Side-chain changes in a minibinder against a Bacteroidales deaminase-reductase domain protein

The target is a bacterial bifunctional deaminase-reductase C-terminal domain-containing protein from Bacteroidales.

Target sequence: MPKIQAVTAMTLDGFLPDAADMSMRWVMNHRKGFAHWRERCDARILPHSILDLLCEKDGKGNTFTYLAEVSDSESLELLRGLSFYNLVDELIVYLLPISSGGGTSIQNILPTLQWRLHEATTFSNGICRLIYRNPRKM

Starting minibinder sequence: GSLAEEAEEYLSENIGLKDVKALALAHYGNTVDIVFKASGKYYIAELSISPQGNFKLKKLPEIKDEKVVENVVKIIKAVN

Predicted complex (target, then binder):
Amino acid sequence: MPKIQAVTAMTLDGFLPDAADMSMRWVMNHRKGFAHWRERCDARILPHSILDLLCEKDGKGNTFTYLAEVSDSESLELLRGLSFYNLVDELIVYLLPISSGGGTSIQNILPTLQWRLHEATTFSNGICRLIYRNPRKM
Amino acid sequence: GSLAEEAEEYLSENIGLKDVKALALAHYGNTVDIVFKASGKYYIAELSISPQGNFKLKKLPEIKDEKVVENVVKIIKAVN
Repeated sequence: MPKIQAVTAMTLDGFLPDAADMSMRWVMNHRKGFAHWRERCDARILPHSILDLLCEKDGKGNTFTYLAEVSDSESLELLRGLSFYNLVDELIVYLLPISSGGGTSIQNILPTLQWRLHEATTFSNGICRLIYRNPRKM
Repeated sequence: GSLAEEAEEYLSENIGLKDVKALALAHYGNTVDIVFKASGKYYIAELSISPQGNFKLKKLPEIKDEKVVENVVKIIKAVN
């Protein structure tokens, strides 16, 4: 069974950050942001590919890592599907120092479970990176 | 009708597949995942569904290995 990581950014009040936001641009483009995980995964999960992933799961070992990168409505729908099937092994959240007061809620997409915090890292720009592990897949 | 029957109708009438029979279906957000048989072949499909109930086909690969079909059907049924 391959390992599935999902990486997303989130405002303090639980929304998908605006793509034009400076902190969101940092997350998407900086070497310590999403690029860190892109460089370490074996393959990316693209939108509309969950059923293909389910079809091939026995063909790859537990050392193979897929990354789902969440940054827009289409990739949020991918996260919703991964959550529905309980496929996410690790959730990486870049928590931005912003309260947007609205937008697309990320918290309504995640499965209802108690995640286990594995790591928390702070950056000088006020962003916190949180790595949570799915206790049902440990 | 059920959502599975509505998806069968869409696949038959709008996509043009024959003898469509749903084996398993999942609905989350704006997405319907369906495993089905049509004309002796197995398929998976990801459909989008609008608030008005209109389907749009996103992806339709054929599954040739029946063991894969059985496993995916089991996974979908387990989450429902």

All structures and binding changes here are computed by a model that judges predicted interfaces; none is measured.

The first step puts tryptophan in place of Tyr28, on the binder's first strand, and the predicted verdict is an impaired binder. The tyrosine lies against the target's Arg80, Gly81, Phe84 and Tyr85. Tryptophan keeps these and reaches target Ile50, but binder Asn30 and Thr31 each lose a hydrogen bond to target Glu77. The larger ring probably unsettles the neighbouring turn.

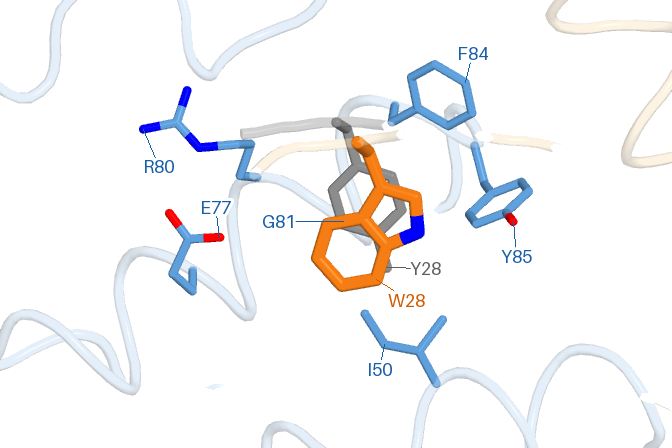
Tryptophan (orange) in place of Tyr28 (gray), with target Ile50, Glu77, Arg80, Gly81, Phe84 and Tyr85 in blue. Dashes in these pictures mark polar contacts in a single prediction; the text counts only contacts that most of the models share.

With glutamate in place of loop residue Gly29 and aspartate in place of Glu46 on the third strand, predicted binding falls. Glu29 leans on target Arg80, but the turn again loses hydrogen bonds to target Glu77. The shorter Asp46 also gives up the hydrogen bond and packing with target His48. Either change could be responsible.

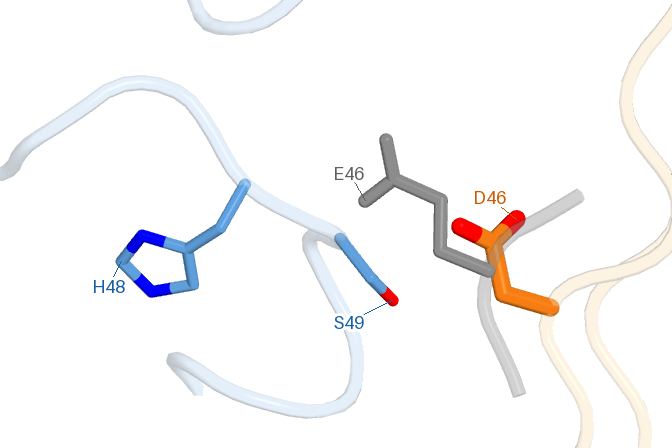
Aspartate in place of Glu46, with target His48 and Ser49.

The modelled affinity with leucine in place of Val79, on the second helix, roughly equals that of the start, which remains the best design so far. Both side chains meet target Phe84 and Tyr85. The extra carbon finds no new partner, and some packing on target Leu54 and Cys55 disappears.

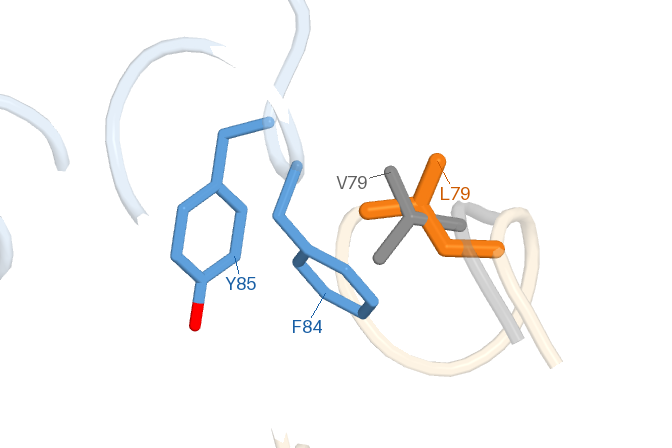
Leucine in place of Val79, with target Phe84 and Tyr85.

Predicted binding with methionine in place of Glu46 surpasses that of the start. The hydrogen bond to target His48 goes, but methionine still rests on that ring and also reaches target Leu51, as binder Pro61 now does. Covering this leucine with a nonpolar chain seems worth more than the polar bond. Met46 is carried forward.

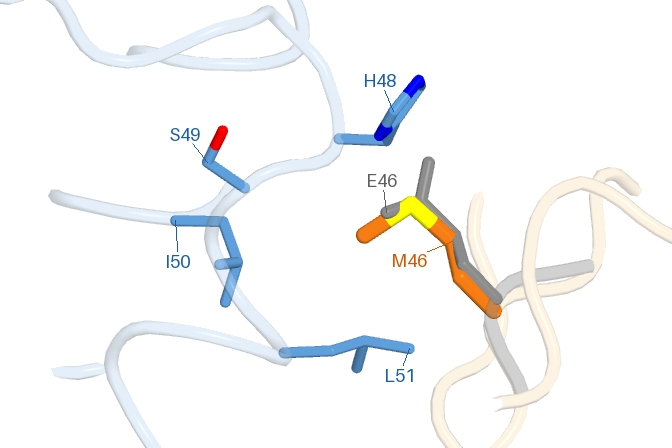
Methionine in place of Glu46, with target His48, Ser49, Ile50 and Leu51.

With alanine in place of Gly29 and asparagine in place of Val68, the modelled association deteriorates sharply. Ala29, like glycine, only grazes the target, yet the turn loses hydrogen bonds to target Glu77 and binder Tyr28 leaves target Arg80. On the second helix, Asn68 trades nonpolar contact with target Cys55 for a hydrogen bond to its backbone and contact with target Lys57. The cost may lie in losing glycine's flexibility, valine's packing or both.

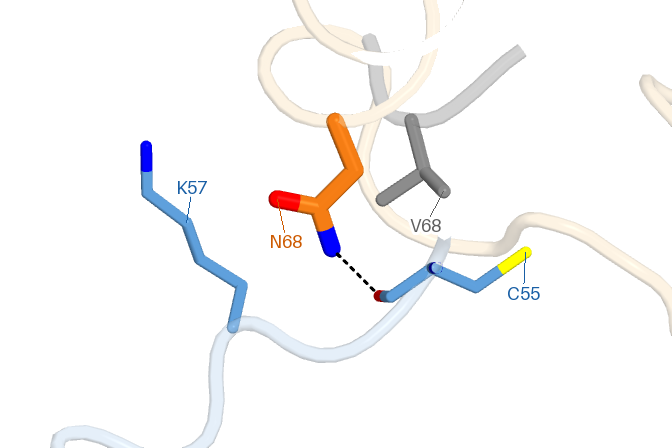
Asparagine in place of Val68, with target Cys55 and Lys57.

Next come methionine in place of Ala45, on the third strand, and threonine in place of Asn71, on the second helix. The predicted verdict is a badly impaired binder. The original residues merely brush target Leu51 and Lys57, respectively, and the variant cannot be placed reliably, so contacts do not explain the loss.

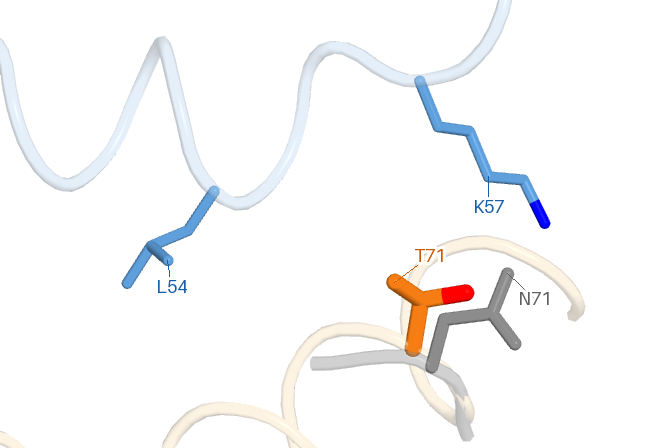
Threonine in place of Asn71, laid onto the earlier design's pose, with target Leu54 and Lys57.

With phenylalanine in place of Tyr28 and valine in place of Ile75, computed binding falls steeply. One change removes a hydroxyl, and the other shortens a helix side chain that sits against target Leu54 and Tyr85. These small trims may loosen a close fit, but no dependable bound arrangement emerges to show which matters.

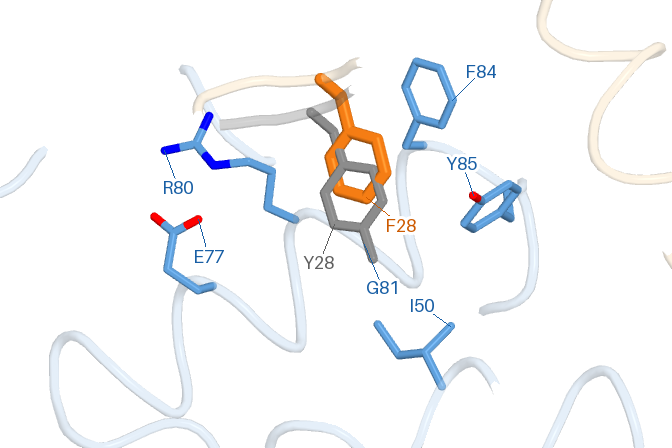
Phenylalanine in place of Tyr28, with target Ile50, Glu77, Arg80, Gly81, Phe84 and Tyr85.

The predicted affinity with histidine in place of Thr31, on the second strand, trails far behind that of the best design so far. Threonine holds target Glu77 through both backbone and side chain. Histidine still hydrogen bonds to it, but the backbone bonds from binder residues 30 and 31 vanish, as does the contact of binder Pro61 with target Leu51.

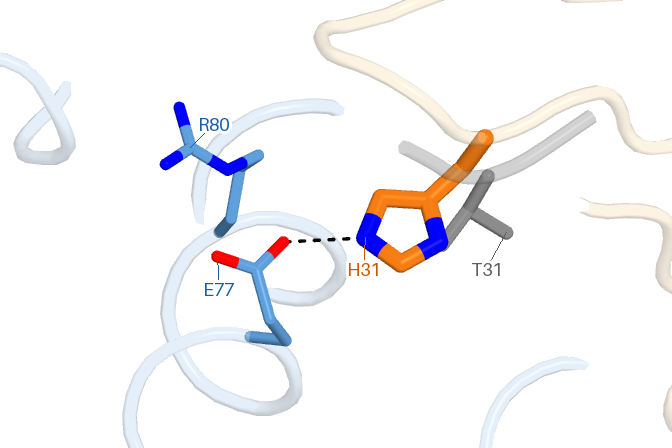
Histidine in place of Thr31, with target Glu77 and Arg80.

Modelled binding with lysine in place of Thr31 also lags far behind. Despite its complementary charge, lysine hardly reaches target Glu77, and the same backbone bonds and Pro61 contact are lost. Together, these steps suggest that the glutamate needs the precise geometry of a short hydroxyl side chain beside the backbone.

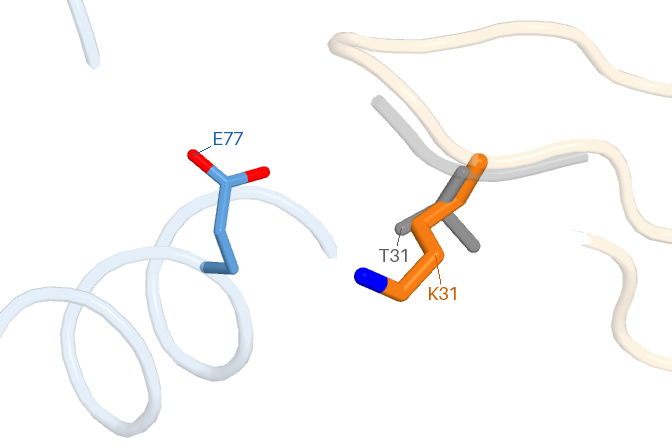
Lysine in place of Thr31, with target Glu77.

With tyrosine in place of Val68 and phenylalanine in place of Asn80, the predicted association becomes far worse. Valine sits on target Cys55, while the binder's terminal Asn80 just skims target Phe84. The rings may be too bulky, but the variant has no trustworthy placement to confirm this.

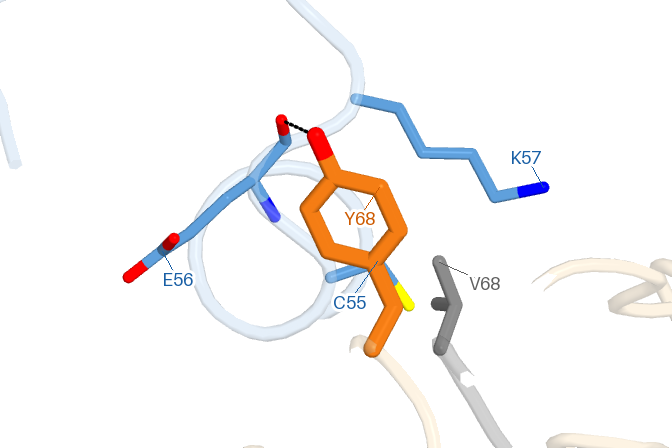
Tyrosine in place of Val68, with target Cys55, Glu56 and Lys57.

For isoleucine in place of Asn30 and alanine in place of Val79, the computed verdict is an improved binder. Ile30 keeps the loop's backbone bond to target Glu77 and adds packing against that residue, perhaps sheltering the bond. Ala79 retains target Phe84 but lets go of Tyr85, and binder Glu62 gains a backbone hydrogen bond to target Lys57. Neither change can be credited alone, and both are carried forward alongside Met46.

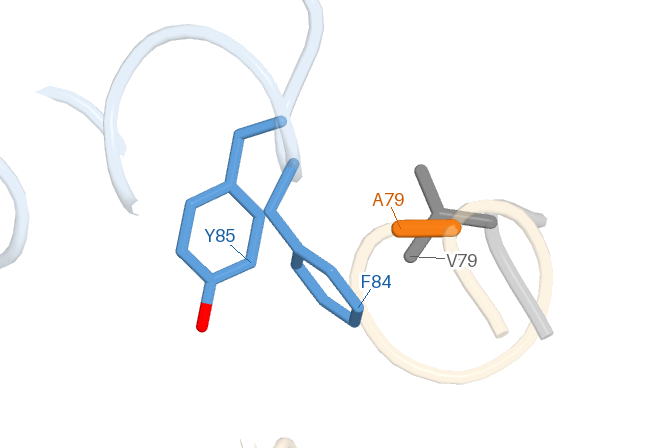
Alanine in place of Val79, with target Phe84 and Tyr85.

With serine in place of Ala26, on the first strand, predicted binding stays about level. Serine keeps alanine's contact with target Phe84 and adds packing and a hydrogen bond with target Tyr85. That bond may only repay the cost of taking a hydroxyl out of water. Alanine stays.

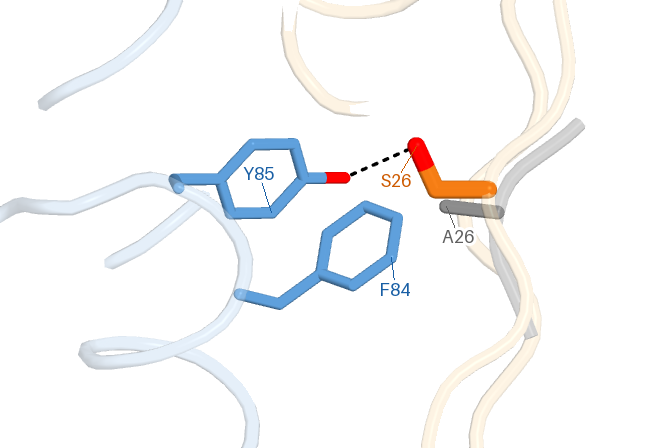
Serine in place of Ala26, with target Phe84 and Tyr85.

The modelled affinity with tyrosine in place of Lys59, on the fourth strand, exceeds that of the best design so far. Lysine lies along target His48 and Leu51 and forms a salt bridge with Asp52. Tyrosine packs against all three and hydrogen bonds to the aspartate, so its ring probably covers this helix better while keeping a polar link. Tyr59 is carried forward.

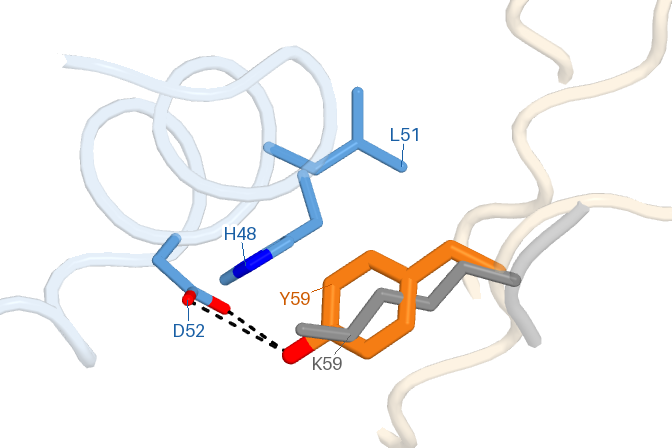
Tyrosine in place of Lys59, with target His48, Leu51 and Asp52.

Computed binding with isoleucine in place of Ala45 and lysine in place of Tyr59 trails that of the best design so far. Lysine restores the salt bridge to target Asp52 without the ring's packing, and Ile45 scarcely meets the target. Given the previous step, losing tyrosine likely contributes.

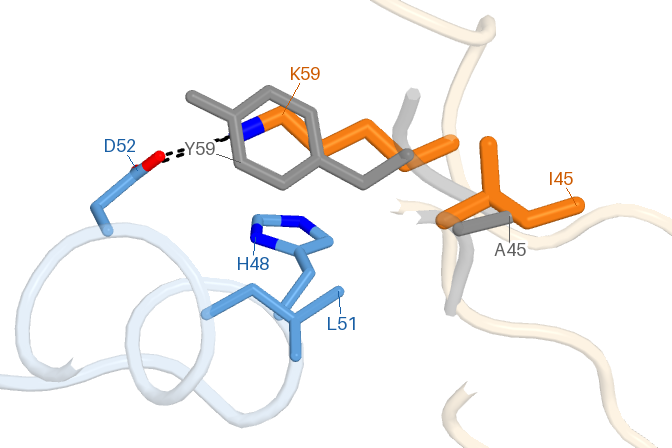
Lysine in place of Tyr59 and isoleucine in place of Ala45, with target His48, Leu51 and Asp52.

With glutamate in place of Ala45, the predicted association deteriorates severely. Neither residue does more than brush target Leu51, yet packing shifts elsewhere: binder Tyr59, Pro61 and Val72 stop resting on target Asp52, Leu51 and Leu54, respectively. Position 45 may face the binder's own core, which would fit the poor showing of every variant with a larger residue there.

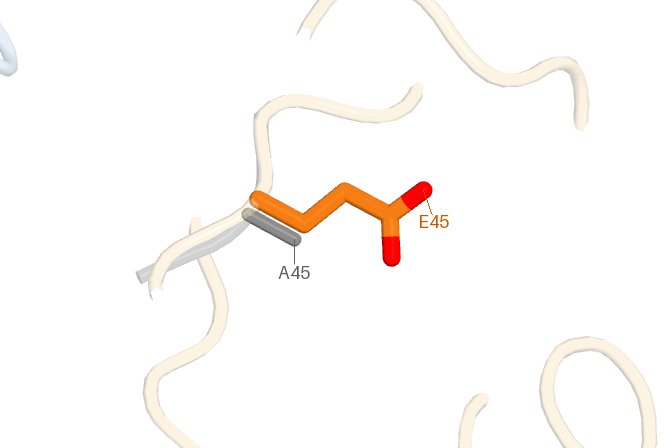
Glutamate in place of Ala45, with no target residue near enough to draw.

For threonine in place of both Ala26 and Ile30, the modelled verdict is an impaired binder. Thr26 touches target Phe84 as alanine does, while Thr30 swaps packing on target Glu77 for another hydrogen bond. This hints that nonpolar cover is more useful there, though the changes are not separated.

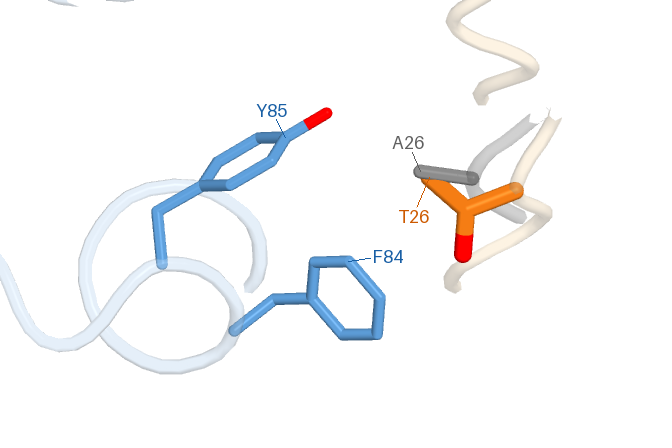
Threonine in place of Ala26, with target Phe84 and Tyr85.

With leucine in place of Met46, predicted binding stays roughly level. In this background both lie against target Pro47 and Leu51, so nonpolar character seems to matter more than exact shape. Methionine stays.

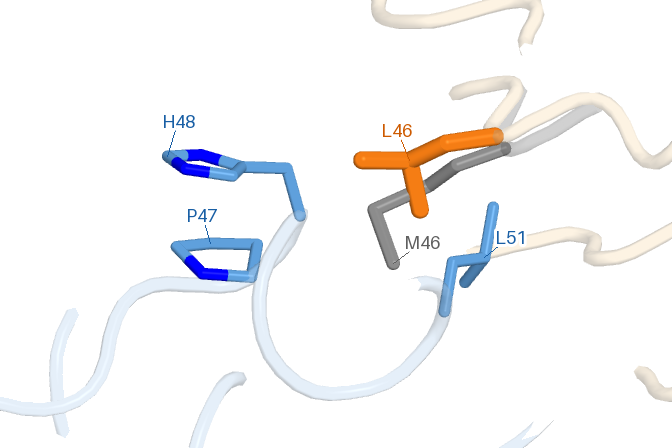
Leucine in place of Met46, with target Pro47, His48 and Leu51.

The best design overall carries Ile30, Met46, Tyr59 and Ala79. It is predicted to bind far better than the start, through a confidently modelled interface.

Final sequence: GSLAEEAEEYLSENIGLKDVKALALAHYGITVDIVFKASGKYYIAMLSISPQGNFKLKYLPEIKDEKVVENVVKIIKAAN

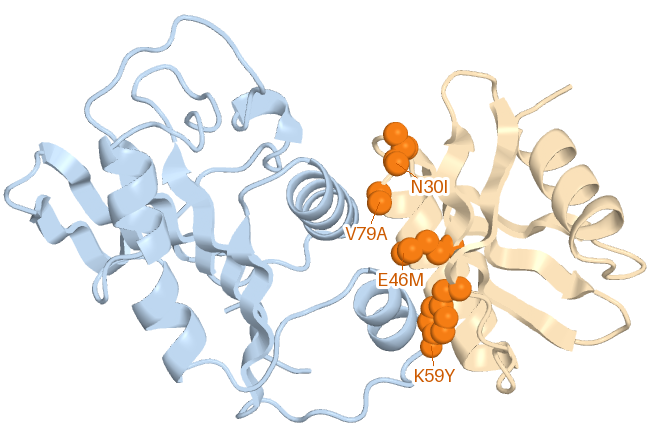
The final complex, with the target pale blue, the binder pale orange and side chains that differ from the start as orange spheres.

The predictions favor nonpolar cover around target Leu51, with methionine or leucine at binder position 46 and a tyrosine at 59 that also bonds to target Asp52. At target Glu77 they favor an intact binder turn of Gly29, Ile30 and Thr31. Binder Tyr28 and small residues at 26 and 79 suit target Phe84, while binder Asp33 bonds to target Tyr85. The binder's aliphatic Val68, Val72 and Ile75 cover target Leu54 and Cys55.

The predictions disfavor tryptophan at 28, histidine or lysine at 31 and glutamate at 45. Less certainly, because the evidence comes from paired changes, they also disfavor bulk at 45 and replacing Gly29 or Val68. Above all, no variant that breaks the backbone hydrogen bonds to target Glu77 is predicted to make up for it with new contacts.